User: The target is the citrate lyase acyl carrier protein of Shigella boydii, and the binder is a nanobody.

Target: MKINQPAVAGTLESGDVMIRIAPLDTQDIDLQINSSVEKQFGDAIRTTILDVLAHYNVRGVQLNVDDKGTLDCILRARLEALLARASGIPTLPWEDCQ

Starting nanobody: DVQLVESGGGLVQAGGSLRLSCAASGFTGRVILEYWGRQAPGKGREWVSGIHVETGATAYASSVKGRFTISRDNAKNTLYLQMNNLKPEDTALYYCAKIEQHGTRYRMYWGQGTQVTVSS

Computed backbone of the complex, before any changes:
């Protein structure tokens, strides 16, 4: 998946996460995470983000993540919405109930 | 230079088993996450399974959960995927990947893949 434009998903409300993405000129992933709930659990949020990026083969991006105590399923949902917006691809299919 | 080399693919009948291996060299940063992915003909890339290097925590795609097992051999620096009860839908080119951390920057490396073909 190619990231062609900046995008934003999510909110700064409690239990949510705000994620901003922008393309880079390199093939690196620059990932900055600010989490209100957790210094000893920042690895879980980081792991989920990197899992999703690997799933869609996303590289060459900068992500800024502001977490307000999100759940894993919300984080994944926000990331998928973000990637759809930033790639210019038609909306990525949500799980269609299966 | 980082190199990832997969092996263990082949032709197998439905219900059969294979074990894939991924040998790695050339990392200078800390490897934090390791993955198997696959690509079926005419399909996009699918994440299959991952393992967190420090904790050993594993995760699986729903399509393979209960049939596939990811593991590491720390002494050999080798990643494995044990695939049991294989189905024709598992036919794909299987890739290993590793994520190397350098501060706030991460690099993903992928191997060339090993072909798995499941016949009925």
């Amino acid at each position: 998946m190619k990231i062609n434009q900046p995008a934003v998903a999510g909110t700064l409300e409690s239990g949510d996460v705000m994620i901003r993405i922008a393309p880079l000129d390199t093939q690196d992933i620059d990932l900055q995470i600010n989490s209100s709930v957790e210094k000893q659990f920042g690895d879980a949020i980081r792991t989920t983000i990197l899992d999703v990026l690997a799933h869609y083969n996303v590289r060459g991006v900068q992500l800024n993540v502001d977490d307000k105590g999100t759940l894993d399923c919300i984080l994944r949902a926000r990331l998928e919405a973000l990637l759809a917006r930033a790639s210019g691809i038609p909306t990525l299919p949500w799980e269609d109930c299966q | 230079d980082v190199q990832l080399v997969e092996s263990g693919g082949g032709l197998v009948q439905a219900g059969g088993s294979l074990r894939l291996s991924c040998a790695a060299s050339g990392f200078t940063g800390r490897v934090i996450l390791e993955y198997w992915g696959r690509q079926a003909p005419g399909k996009g890339r699918e994440w299959v399974s991952g393992i967190h290097v420090e904790t050993g925590a594993t995760a699986y795609a729903s399509s393979v959960k209960g049939r596939f097992t990811i593991s590491r051999d720390n002494a050999k620096n080798t990643l494995y995927l044990q695939m049991n009860n294989l189905k024709p839908e598992d036919t794909a080119l299987y890739y290993c990947a590793k994520i190397e951390q350098h501060g706030t920057r991460y690099r993903m490396y992928w191997g060339q893949g090993t072909q798995v073909t499941v016949s009925s």

Where is the site?

Advisor: It centres on a target helix running through Arg46, Thr47, Leu50, Asp51, Ala54 and His55, beside the stretch from Asp28 to Leu31. The nanobody's CDR1 and CDR2 loops meet the helix, while CDR3 spans both parts. Numbering is sequential along each chain, not an antibody scheme. All structures and outcomes here are computed predictions, not laboratory measurements.

User: If the binder carried H52P, A57T and T58P, would binding get stronger?

Advisor: Yes, it is predicted to strengthen. In CDR2, Pro52 rests against target Thr47 as histidine did, and positions 57 and 58 have no lasting target contact before or after. The prolines might stiffen the loop, but the contacts do not explain the gain. This mutant becomes the running best.

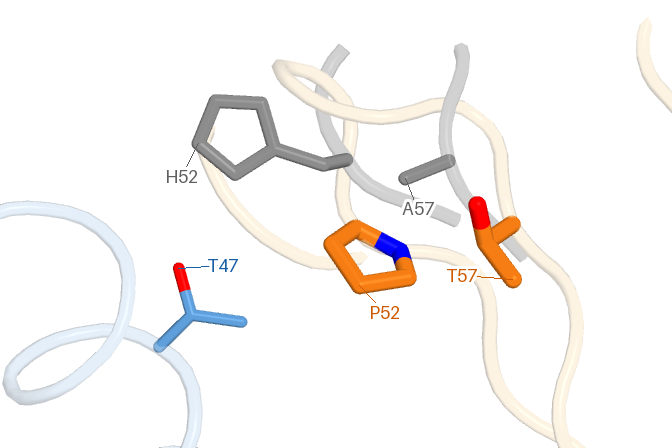
H52P and A57T with target Thr47, showing old side chains in gray, new ones in orange and target residues in blue. In every panel, a dashed line is a polar contact in that particular model; the text goes by what most predictions agree on, which may be fewer bonds.

User: Does the L33Q, M108F mutant hold on more tightly?

Advisor: Seemingly not; its predicted grip loosens. In CDR1, Leu33 lies against target Leu50, whereas Gln33 meets Thr47 and hydrogen-bonds to Asp51. In CDR3, Phe108 keeps methionine's contact with target Ala54 but loses Arg59. One salt bridge forms elsewhere, but the one from binder Arg105 to target Asp28 breaks. Either edit could be responsible, and neither is kept.

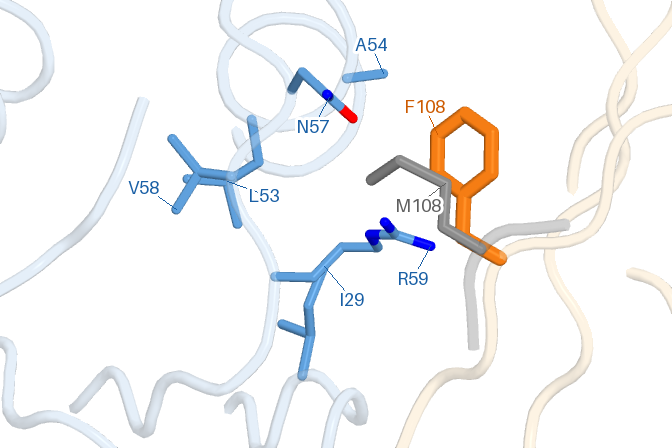
M108F with target Ile29, Leu53, Ala54 and Arg59.

User: Do P52H and P58T make this binder stickier?

Advisor: No, it is modelled as less sticky, so both prolines stay. His52 still touches target Thr47 and even adds a hydrogen bond to Asp51, while position 58 remains off the interface. Since this reversal leaves binder Thr57 in place, it suggests that one or both prolines contribute to the earlier gain.

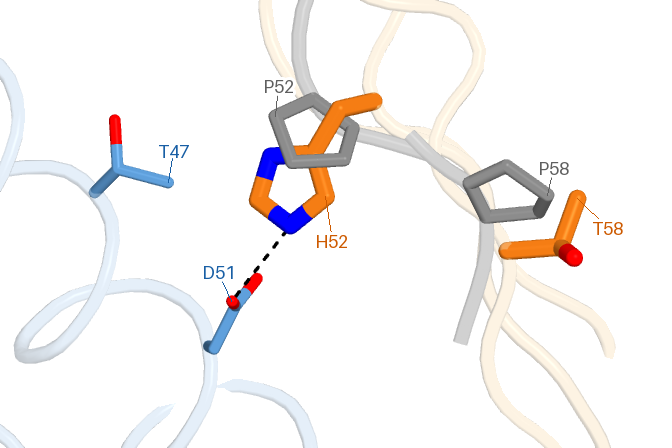
P52H and P58T with target Thr47 and Asp51.

User: What is the expected outcome of I99M with M108I, relative to the running best?

Advisor: Likely comparable, so neither is adopted. In CDR3, Met99 takes over isoleucine's contact with target Leu50. Ile108 only grazes target Ala54 and Arg59, where methionine sat snugly. Both edits preserve hydrophobic character, which may be why the pair is tolerated.

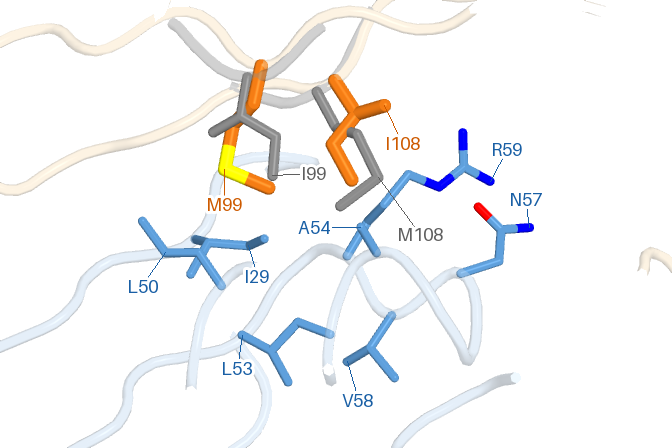
I99M and M108I with target Leu50, Ala54 and Arg59.

User: Would ordering E34M with E54G give me a better binder?

Advisor: Yes, a better one by prediction, and both edits carry forward. Glu54 in CDR2 sits against target Asp43, pairing two negative charges; glycine removes that contact and plausibly the repulsion. Position 34 in CDR1 makes no regular target contact either way, but an indirect contribution cannot be excluded.

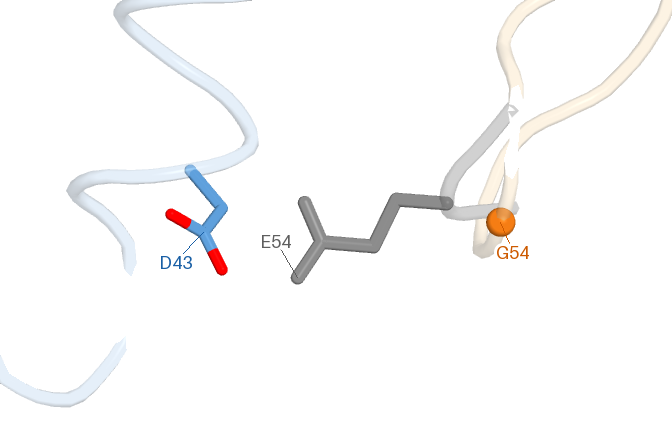
E54G with target Asp43.

User: Does the R107E, M108F mutant outperform the running best?

Advisor: No, it is predicted to underperform by a wide margin and is dropped. In CDR3, Arg107 forms a salt bridge with target Asp28, and Met108 nestles among target Ile29, Leu53, Ala54 and Arg59. The mutant cannot be placed reliably, so its contacts are unknown. Glutamate probably repels Asp28, and a rigid ring may fit poorly where methionine can bend.

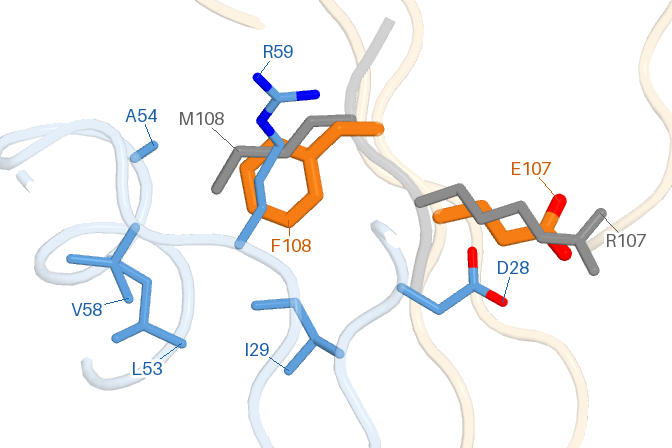
R107E and M108F with target Asp28, Ile29, Leu53, Ala54 and Arg59.

User: If the binder carried P52R, would binding get stronger?

Advisor: No, computed binding stays about the same, and Pro52 remains. Arg52 keeps the contact with target Thr47 and gains a salt bridge to Asp51, but it also approaches the target's positive Arg76. Attraction and repulsion may cancel. Proline is evidently not the only workable residue here.

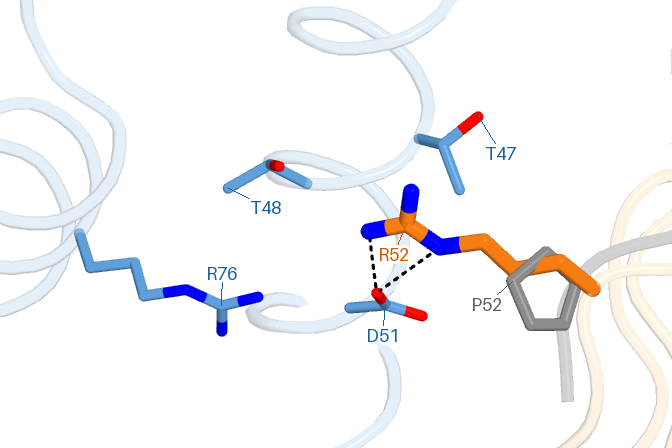
P52R with target Thr47, Asp51 and Arg76.

User: Does the L33M, Y35V mutant hold the target more tightly?

Advisor: Seemingly not; the modelled hold weakens, and both CDR1 edits are discarded. Met33 sits more firmly on target Leu50 and Asp51 than leucine does, but little Val35 hardly reaches target Ala54, which tyrosine covers. Binder Tyr106 also loses its hydrogen bond to target Arg46. Losing the ring at 35 may outweigh any gain at 33, though neither edit is tried alone.

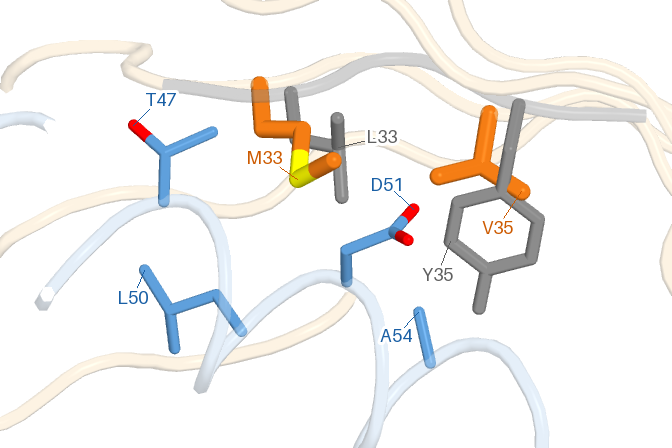
L33M and Y35V with target Leu50, Asp51 and Ala54.

User: Do I99M, R105F and M108I make the binder stickier?

Advisor: No, far less sticky in the prediction, so none is kept. No dependable binding arrangement emerges. I99M and M108I are tolerated together in an earlier background, which casts suspicion on R105F. Arg105 in CDR3 forms salt bridges with target Asp28 and Asp30, and uncharged phenylalanine cannot replace them.

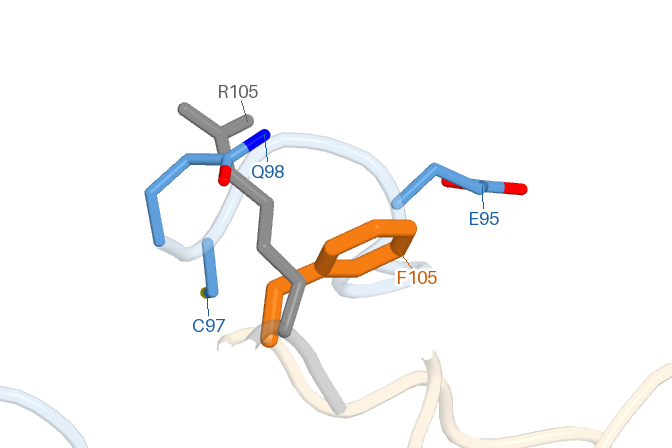
R105F, with the old binder laid onto the new pose, and target Glu95, Cys97 and Gln98.

User: How should P52R, T57A and M108E compare with the running best?

Advisor: Binding is likely impaired, so the running best stands. Arg52 touches target Thr47 and hydrogen-bonds to Thr48, again near Arg76, while position 57 stays clear of the target. Glu108 gives up methionine's hydrophobic contacts and merely brushes target Arg59. Because P52R alone changes little, M108E is the likeliest cause, although T57A may contribute.

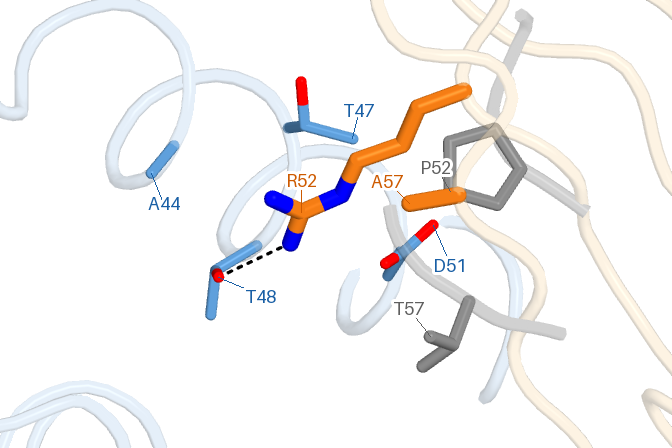
P52R and T57A with target Thr47, Thr48 and Asp51.

User: Would ordering I32Y with R105H improve on what I have now?

Advisor: No, it is expected to be a worse binder and is set aside. Tyr32 in CDR1 retains isoleucine's contact with target Leu50, reaches Arg46 and hydrogen-bonds to Asp43. His105 still touches target Asp28 and Asp30, but without salt bridges. The nanobody also shifts, its Tyr35, Trp47 and Pro52 losing their helix contacts. Both the lost charge and the bulkier residue at 32 could matter.

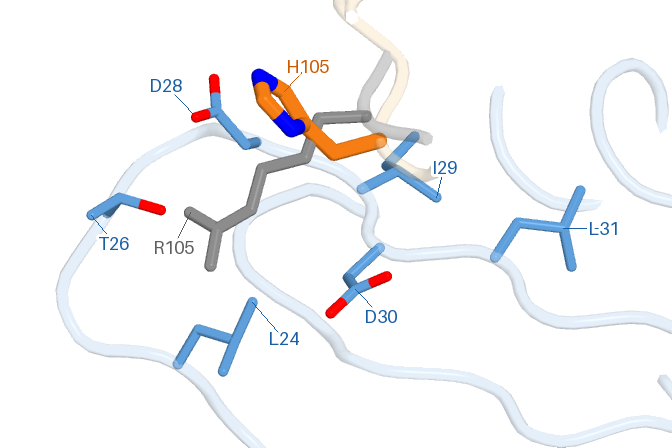
R105H with target Thr26, Asp28 and Asp30.

User: Does the I99V, R105N, Y106W mutant outperform the running best?

Advisor: No, its predicted binding falls far short, with no trustworthy placement, and it is dropped. These edits disturb much of CDR3. Valine shortens the side chain facing target Leu50, and asparagine removes the charge facing Asp28 and Asp30. Tyr106 pairs its backbone with target Ile29, lies against Leu31, Arg46 and Leu50, and hydrogen-bonds to Arg46. Tryptophan may not fit there, but its effect cannot be separated from the others.

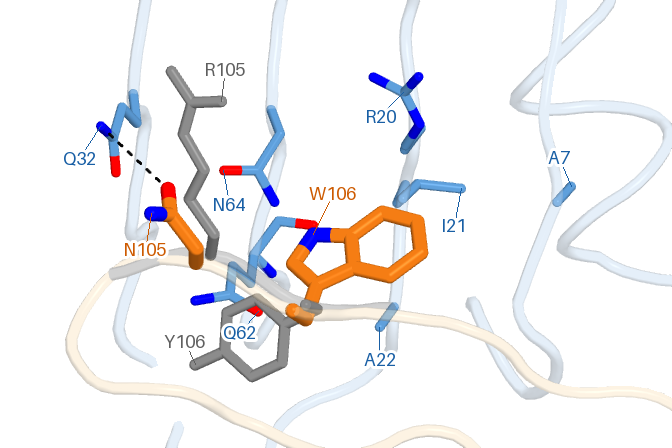
Y106W and R105N, with the old binder laid onto the new pose, and target Arg20, Ile21, Gln32 and Asn64.

User: If the binder carried only R107N, would binding strengthen?

Advisor: No, it is predicted to weaken instead, so Arg107 stays. Asn107 still reaches target Asp28, but a neutral hydrogen bond replaces the salt bridge. This single edit suggests that positive charge matters here, beyond simply offering a polar partner.

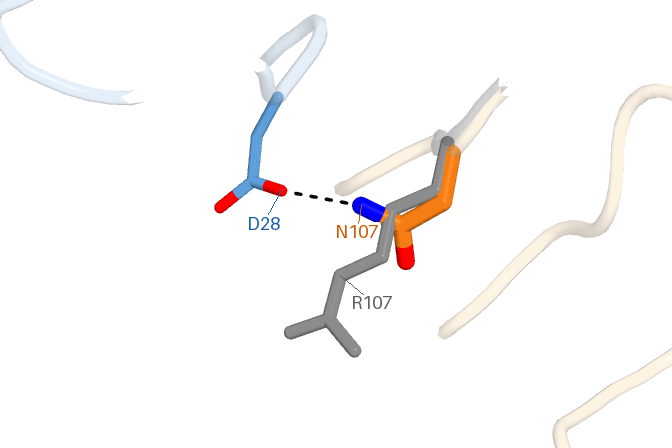
R107N with target Asp28.

User: Does the R107E, M108W mutant grip more tightly?

Advisor: Seemingly not; its computed grip loosens drastically, and neither edit is kept. Its position is too uncertain to assign contacts. Glutamate again puts a negative charge where arginine paired with target Asp28, and tryptophan may crowd methionine's place beside target Leu53 and Ala54. Both mutants carrying R107E fare very poorly, though both also have an aromatic residue at 108.

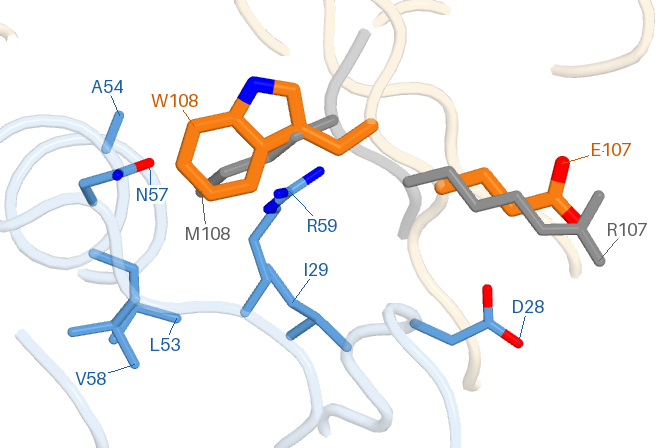
R107E and M108W with target Asp28, Leu53, Ala54 and Arg59.

User: Does M108D alone make the binder stickier?

Advisor: No, it is predicted to be less sticky, so Met108 stays. Asp108 loses target Ile29, Leu53 and Ala54 and only skims Arg59, forming no salt bridge. A short, charged side chain seems ill suited to this largely hydrophobic patch despite the nearby arginine, which also fits the M108E result.

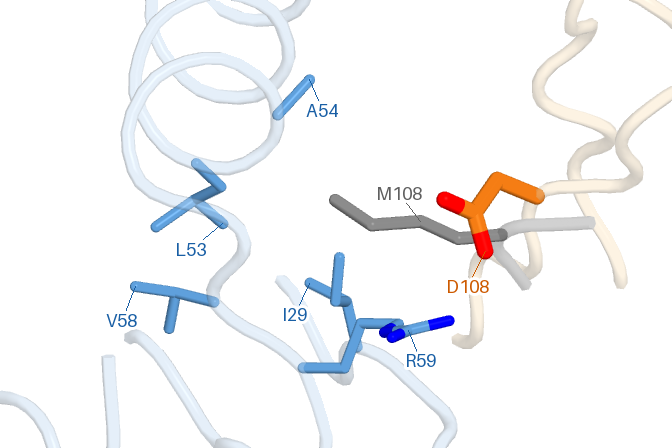
M108D with target Ile29, Leu53, Ala54 and Arg59.

User: What is the expected outcome of T28I relative to the running best?

Advisor: Likely improved, and it becomes the running best. Binder position 28, in CDR1, has no persistent target contact as either threonine or isoleucine. Binder Thr104 even loses a backbone hydrogen bond to target Leu31, so the contacts leave this gain unexplained.

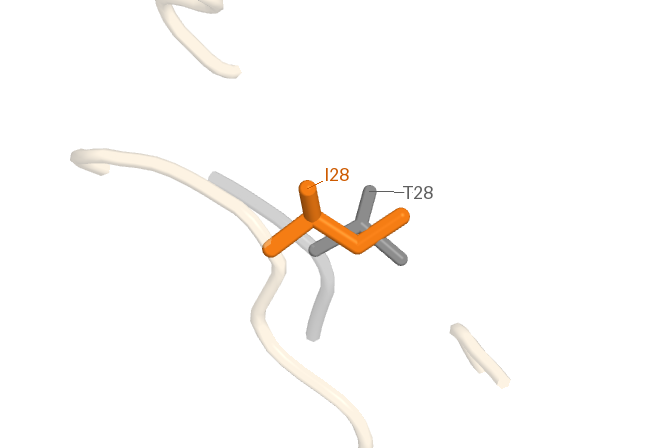
T28I, with no target residue close enough to be drawn.

User: Which design is best overall?

Advisor: The one carrying T28I, E34M, H52P, E54G, A57T and T58P. It is predicted to bind far better than the start, with moderate confidence in its interface.

Final nanobody: DVQLVESGGGLVQAGGSLRLSCAASGFIGRVILMYWGRQAPGKGREWVSGIPVGTGTPAYASSVKGRFTISRDNAKNTLYLQMNNLKPEDTALYYCAKIEQHGTRYRMYWGQGTQVTVSS

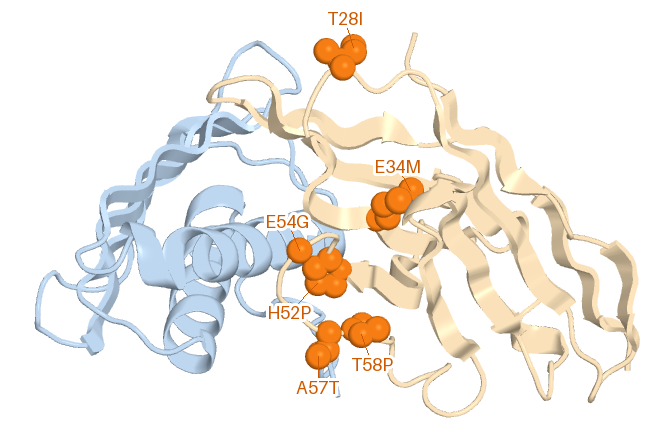
The final complex, with the target pale blue, the binder pale orange and side chains that differ from the start as orange spheres.

User: What does this target want from a binder?

Advisor: The predictions favor a CDR3 that combines positive charge with hydrophobic packing. Binder Arg105 pairs with target Asp28 and Asp30, and binder Arg107 with Asp28. Binder Tyr106 links the target's strand and helix, while position 108 suits a nonpolar, non-aromatic side chain such as methionine.

Along the helix, they favor hydrophobic binder residues at 32 and 99 against target Leu50, with binder Tyr35 on Ala54 and framework Trp47 on His55. The preferred CDR2 has prolines at 52 and 58 and no acid beside target Asp43, though those edits come in groups.

They disfavor removing the charge at binder 105 or 107, placing acids at 107 or 108, and probably large rings at 108 or a small residue at 35. An added hydrogen bond or salt bridge is not enough by itself: the predicted gains come from edits at or beyond the edge of the interface that leave the central side chains in place.